A phenylalanine, offering a broad hydrophobic ring, was the most distinctive residue of this site on the OmpA-like domain-containing protein from Gemmobacter aquaticus. Nearby lay a helix face and the edge of a strand.

Target sequence: MPFKPLICVLSASVALAGCTYNTGMPIRTASGATVSSDIGARMAQQERDLNQQLVNSGTRVTNTGSQLRVIVPENVAFVTGSAMVEPGIRPALREVARSLRAYPDSNVRVVGHTDTEGSESYNRQLSQDRALAVANILVAEGVRFTRVTASGHGSAEPITSNATAAGRAQNRRVEIVITPIN

Starting 66-residue minibinder: SKKEIKKRMKKGIKEFKKDLKNDPEYKDKKVKFFPWLDDDGNIVVIAKFGDPKDPEYVLRVFKKDD

Modelled complex:
Amino acid sequence: MPFKPLICVLSASVALAGCTYNTGMPIRTASGATVSSDIGARMAQQERDLNQQLVNSGTRVTNTGSQLRVIVPENVAFVTGSAMVEPGIRPALREVARSLRAYPDSNVRVVGHTDTEGSESYNRQLSQDRALAVANILVAEGVRFTRVTASGHGSAEPITSNATAAGRAQNRRVEIVITPIN
Amino acid sequence: SKKEIKKRMKKGIKEFKKDLKNDPEYKDKKVKFFPWLDDDGNIVVIAKFGDPKDPEYVLRVFKKDD
Repeated sequence: MPFKPLICVLSASVALAGCTYNTGMPIRTASGATVSSDIGARMAQQERDLNQQLVNSGTRVTNTGSQLRVIVPENVAFVTGSAMVEPGIRPALREVARSLRAYPDSNVRVVGHTDTEGSESYNRQLSQDRALAVANILVAEGVRFTRVTASGHGSAEPITSNATAAGRAQNRRVEIVITPIN
Repeated sequence: SKKEIKKRMKKGIKEFKKDLKNDPEYKDKKVKFFPWLDDDGNIVVIAKFGDPKDPEYVLRVFKKDD
């Protein structure tokens, strides 16, 4: 936009304090900041929707700025020592799937985690099977399969100390990691 | 029946292989396929890829009534 104030005034909207001569409107680029701003707004809205829909489910949602993470604890999601999904968590997983369908421009990683008790190979297999079980529910609930990958990370990525029982319980979880695209 | 389930599994594997061969991200990857019957009666085909020590999975669900 040329620096002609008259064009800005001629937009004629009385409420346009935003008829700003300074051209404060960002210039869009192929890789631009406007895309990042729109992504942040979508993430914040999706986070609010998820928090509302998942209240009292035993899950929680975090926003890292680049990802949304839905944390699904072992004690609400799985039969002890197993990848069998408890029926009680299925409504929460359906709400996550609904959110993923409502916000389709994202990739979804389902990542299983354990504490440090047991062998590494056992923990990797258990975390893998749990991630697959959750991913299965998301895809069965209509999330496009091309968006969803699953993996088991065993005890490699603790979120709290494994030295206490409470810390170990927090580490035993599946994370649904939502990464916006474009 | 067992015969019907096996037939559905074979069909699901064939369809998922076709999907992945046509996908630029997966067409050149070594992928192993594992069929599974879930608790709701759906056929699930699991595609395993990546490092054998740190595999990743994609899965496709073929619903019982599809």

All structures and outcomes here were computed, and none was checked by experiment.

The binder's third strand ran across the site, with Y57 backbone-bonded to the target's A150, and L59 and V61 against the target's helix. The binder's F16, D19 and R60 met the target's phenylalanine, F145. Each mutant altered the current lead, initially this starting binder.

The first mutant combined F to A at position 16, D to E at 40 and R to Y at 60. F16 and R60 had rested on the target's F145, and loop residue D40 had formed a salt bridge with its R90. The modelled interface deteriorated sharply, and no reliable pose emerged. Removing the F16 ring may have left F145 poorly covered, though any of the changes could have contributed.

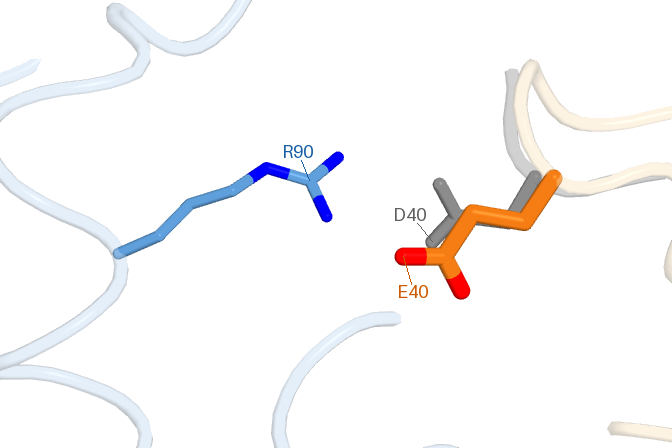
D to E at 40 near the target's R90, overlaid on the earlier pose, with the old side chain gray, the new orange and the target blue. Each close-up shows one of several predicted models, with close polar atoms joined by dashes; only those that persist from model to model count as bonds in the text.

Next came D to E at position 19, D to H at 23 and Y to F at 57. Helix residue D19 had leaned on the target's F145, D23 had grazed its T146, and Y57 had packed against Q128, L132 and A150, hydrogen bonding to Q128. The modelled interface improved, and this mutant became the current lead. E19 and H23 kept their predecessors' contacts, F57 lost only the Q128 hydrogen bond, and the binder's V58 gained packing on F145. The hydroxyl seemed dispensable, but credit could not be divided.

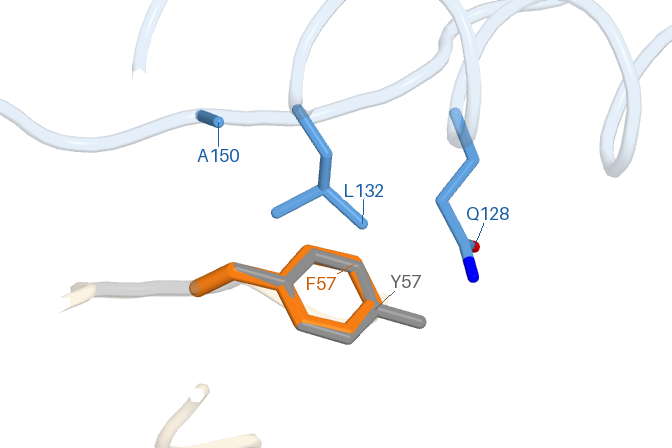
Y to F at 57, with the target's Q128, L132 and A150.

Another mutant carried V to F at position 58, R to K at 60 and V to E at 61, all in the third strand. V58 and R60 had touched the target's F145, and V61 its V139 and A140. A steep deterioration of the modelled interface followed, leaving the binder's placement uncertain. A carboxylate against that hydrophobic patch was one plausible cause, since burying charge is costly.

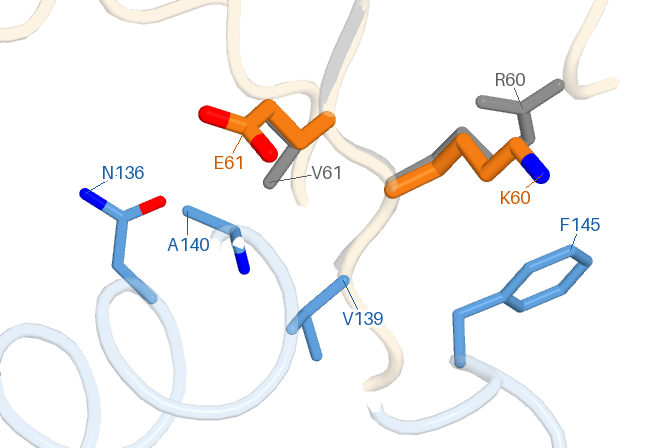
V to E at 61 and R to K at 60, overlaid on the earlier pose, with the target's N136, V139, A140 and F145.

F to L at position 16 was then joined by V to A at 58 and L to Y at 59. F16 and V58 had contacted the target's F145, while L59 had lain across its A135, N136 and V139. The modelled interface deteriorated severely, with no trustworthy pose. Smaller side chains may have uncovered F145 while tyrosine crowded the helix.

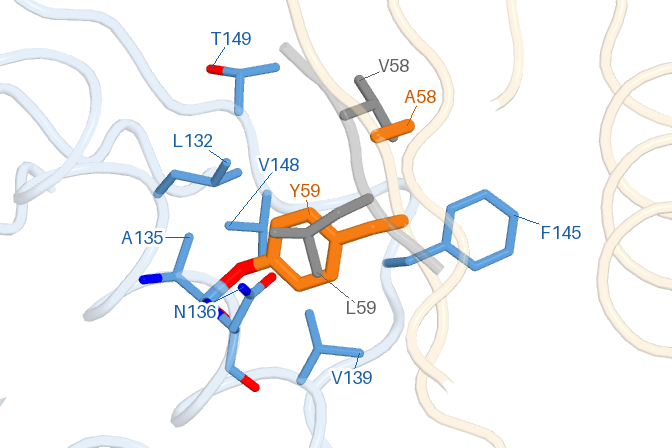
L to Y at 59 and V to A at 58, with target residues including A135, N136, V139 and F145.

W to Y at position 36 was paired with K to D at 53. W36, in the first strand, had brushed the target's L132 and A133, and loop residue K53 its R124. The modelled interface was essentially unchanged, and the current lead stayed. Y36 now grazed N136, D53 formed no salt bridge with R124, and the binder's L59 picked up L132. Both positions were apparently peripheral.

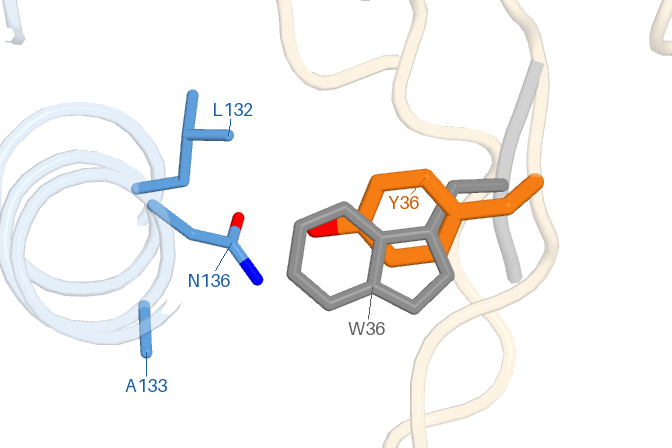
W to Y at 36, with the target's L132, A133 and N136.

The following mutant had P to H at position 55, V to I at 58 and V to A at 61. Loop residue P55 had skimmed the target's Q128 and S151, V58 had met F145, and V61 had covered V139 and A140. Here the modelled interface deteriorated greatly. H55 made only glancing contacts, I58 packed on T149 instead, and A61 hardly reached the helix. The binder's K63 also lost its hydrogen bond to the A140 backbone, suggesting that this end of the strand had loosened.

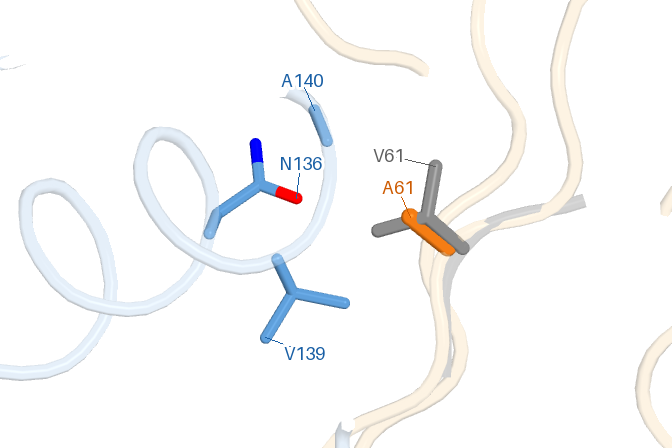
V to A at 61, with the target's N136, V139 and A140.

P to H at position 55 returned alongside F to Y at 57. P55 had lightly touched the target, while F57 had packed on its Q128, L132 and A150. The modelled interface again deteriorated heavily. H55 remained marginal, and Y57 kept Q128 and the backbone bond but lost packing on L132 and A150. Because tyrosine had made those contacts in the starting binder, losing the rigid proline may have displaced it.

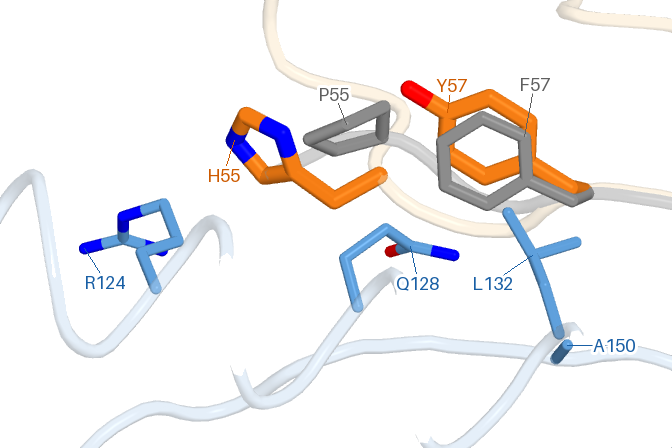
F to Y at 57 and P to H at 55, with the target's R124, Q128, L132 and A150.

F to N at position 16, V to F at 61 and K to A at 63 came together. F16 had touched the target's F145, V61 its V139 and A140, and loop residue K63 had packed on A140 and bonded to its backbone. The modelled interface deteriorated drastically, and no pose was dependable. Asparagine offers little hydrophobic surface, phenylalanine may have been too bulky, and alanine has no side-chain hydrogen-bond donor.

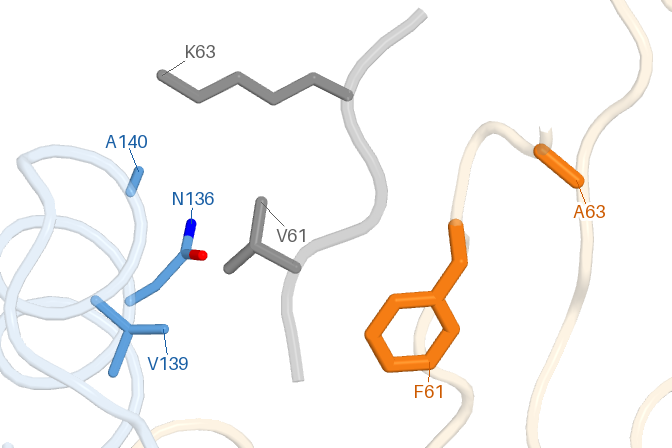
V to F at 61 and K to A at 63, overlaid on the earlier pose, with the target's N136, V139 and A140.

The next changes were E to R at position 19, R to H at 60 and K to T at 63. E19 and R60 had flanked the target's F145, and K63 had reached its A140. This brought a large deterioration of the modelled interface. R19 and H60 still packed on F145, but T63 made no lasting contact. Threonine was probably too short to replace lysine, though the charge reversal at 19 could also have mattered.

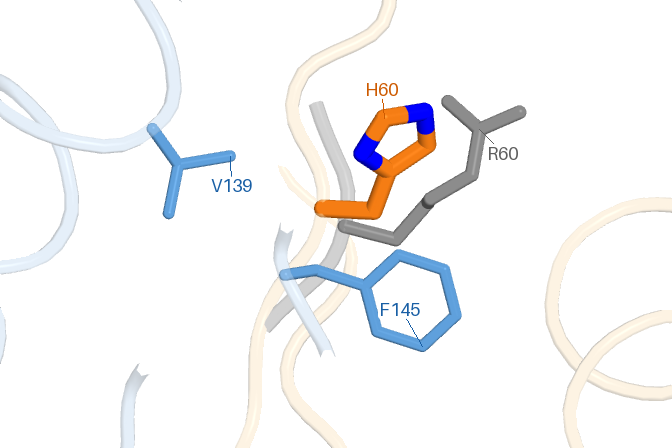
R to H at 60, with the target's V139 and F145.

R to K at position 8, in the first helix, accompanied F to Y at 49, in the second strand. Neither original residue had steadily touched the target. The modelled interface improved, making this mutant the current lead. K8 stayed clear and Y49 only grazed the target's T149, so the contacts did little to explain the gain.

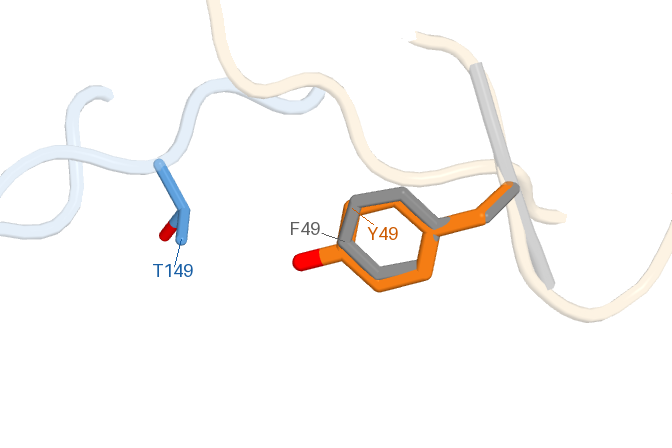
F to Y at 49, with the target's T149.

Y to L at position 26 was tried with L to T at 59. Loop residue Y26 had brushed the target's T146 and T149, and L59 had covered its A135, N136 and V139. The modelled interface deteriorated substantially. L26 lost contact, while T59 kept leucine's partners and hydrogen bonded to N136. The binder's P55 gained packing on Q128, but its D38 lost the hydrogen bond it had made to N136. The smaller threonine may have traded hydrophobic coverage for a bond that merely replaced another.

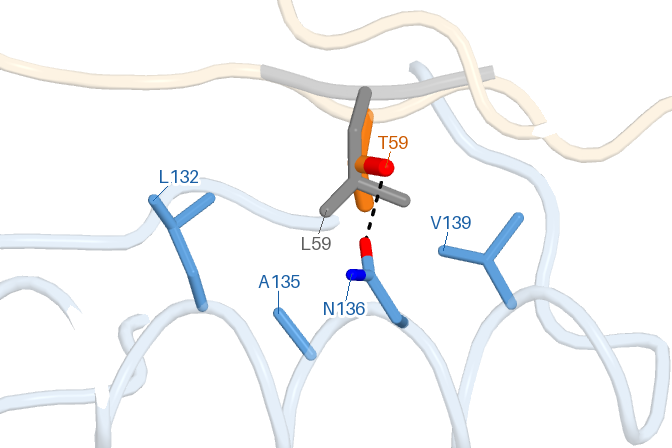
L to T at 59, with the target's L132, A135, N136 and V139.

Three loop changes followed: K to R at position 27, V to I at 31 and K to L at 63. Only K63 had steadily contacted the target, through the A140 backbone. The modelled interface deteriorated, though not drastically. R27 and I31 stayed away, and L63 packed on A140 without the hydrogen bond, suggesting that packing was an inadequate substitute.

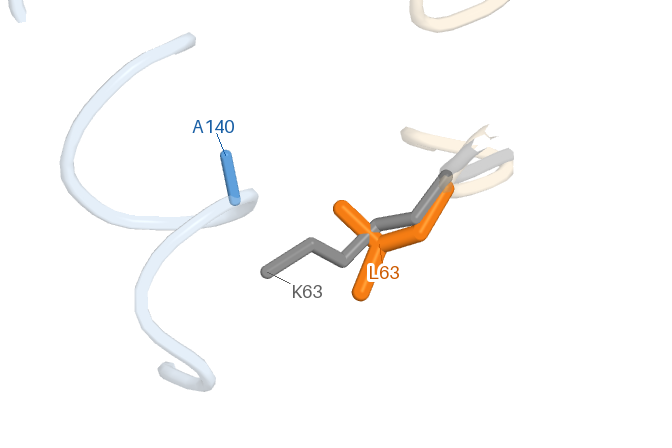
K to L at 63, with the target's A140.

K to R at position 27 and K to L at 63 were repeated with F to H at 34, in the first strand. Again only K63 had held the target, at A140. This time the deterioration of the modelled interface was large. L63 packed as before, and R27 and H34 made no steady contact. With the wider loss unexplained by contacts, histidine may have disturbed the binder's own fold.

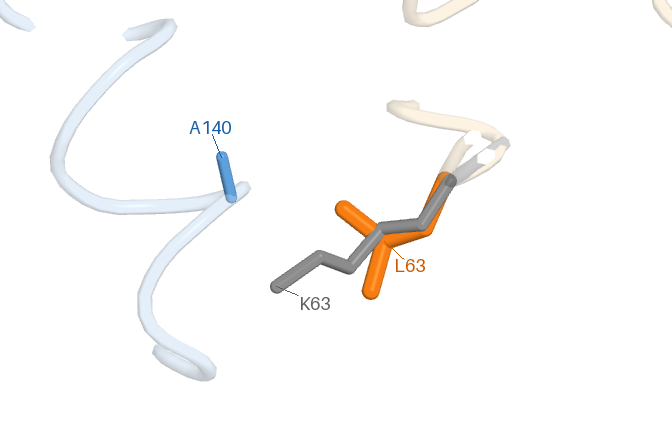
K to L at 63, beside the target's A140.

A further mutant took E to D at position 19, F to L at 57 and K to Y at 63. E19 had met the target's F145, F57 its Q128, L132 and A150, and K63 its A140 backbone. The modelled interface deteriorated badly, and the binder found no convincing placement. Aspartate had been accommodated in the starting binder, so losing the ring or the lysine seemed likelier causes.

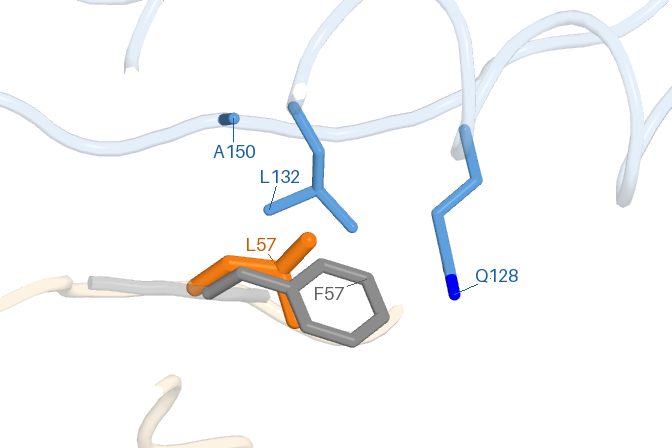
F to L at 57, with the target's Q128, L132 and A150.

F to L at position 57 also appeared with K to R at 53 and E to R at 56. F57 had packed around the target's L132, while K53 had grazed its R124 and E56 its A150. The modelled interface deteriorated markedly. L57 kept the ring's partners and the backbone bond, and both arginines touched only lightly. Leucine may have filled the space less well, or added positive charge may have suited this arginine-bearing surface poorly.

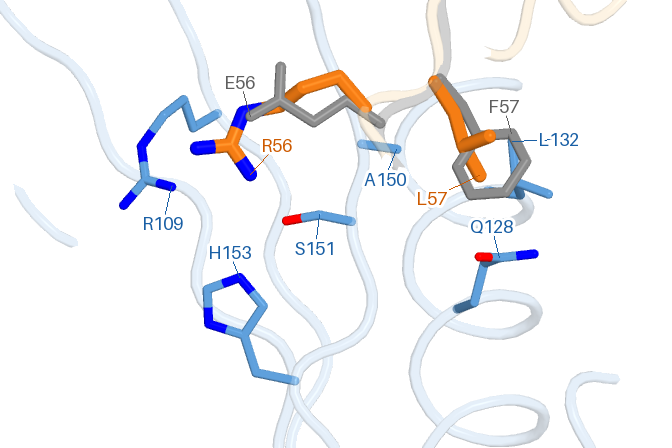
F to L at 57 and E to R at 56, with target residues including R109, Q128, L132, A150 and H153.

E to M at position 19 was combined with I to F at 46. E19 had rested on the target's F145, and I46, in the second strand, on its L132. The result was a major deterioration of the modelled interface. Both replacements kept those partners, and the binder's V44 gained N136, but F57 lost its packing on A150. The larger F46 may have nudged that ring aside.

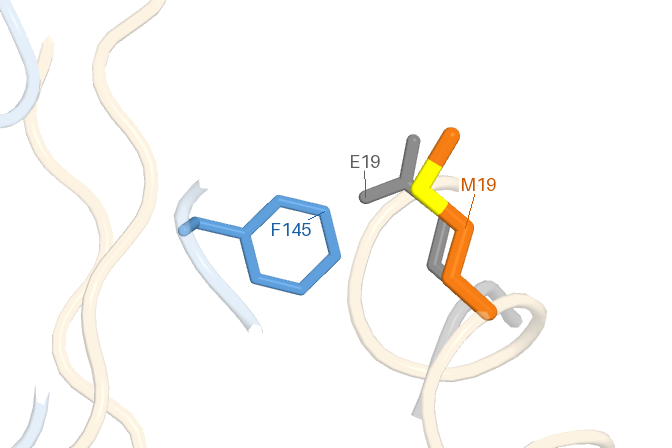
E to M at 19, with the target's F145.

L to I at position 20 came with D to Y at 38. Helix residue L20 had skimmed the target's F145, and D38, in the first strand, had hydrogen bonded to its N136. The modelled interface deteriorated steeply. I20 lost contact, and Y38 packed on A133 and N136 without the bond, hinting that a compact polar partner suited N136 better.

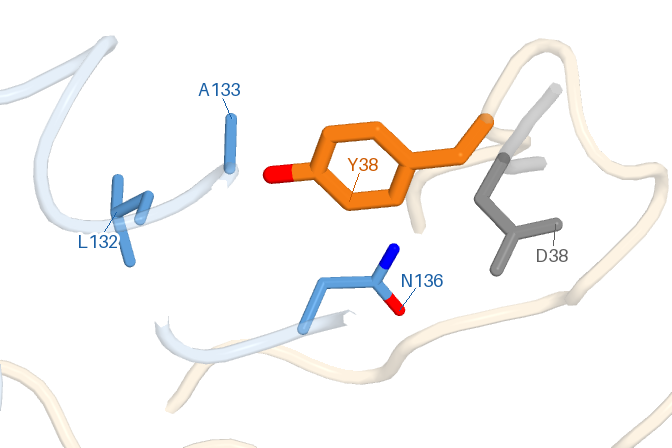
D to Y at 38, with the target's L132, A133 and N136.

The best design overall carried forward R to K at position 8, D to E at 19, D to H at 23, F to Y at 49 and Y to F at 57. Its modelled interface was confidently placed and greatly improved over the start, with H23 now packing on the target's T146.

Final sequence: SKKEIKKKMKKGIKEFKKELKNHPEYKDKKVKFFPWLDDDGNIVVIAKYGDPKDPEFVLRVFKKDD

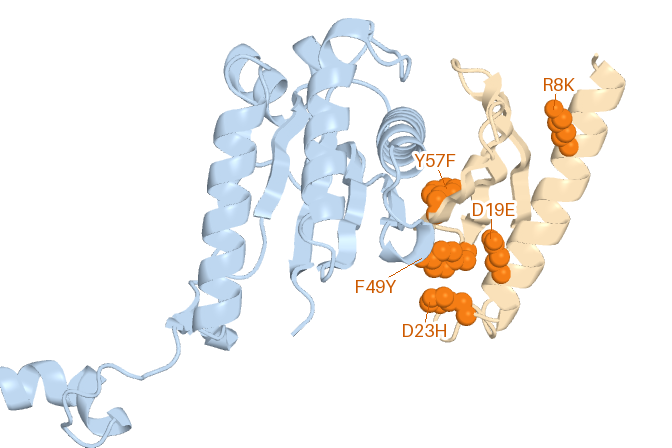
The final complex, with the target pale blue, the binder pale orange and side chains that differ from the start as orange spheres.

The predictions favored a binder strand bonded to the target's A150 backbone, with phenylalanine at 57 over Q128 and L132, and medium-sized aliphatic residues, I46, L59 and V61, along the target's helix. They favored surrounding the target's F145 with F16, E19, V58 and R60. Polar anchors completed the interface: the binder's D38 to N136, D40 to R90, D54 to R124, and the long K63 to the A140 backbone.

Since changes always came in groups, individual preferences remained inferences. The predictions argued against shrinking F16, resizing the aliphatic residues, putting charge at 61, replacing P55 with histidine, or giving up the hydrogen bonds of D38 and K63 for packing alone.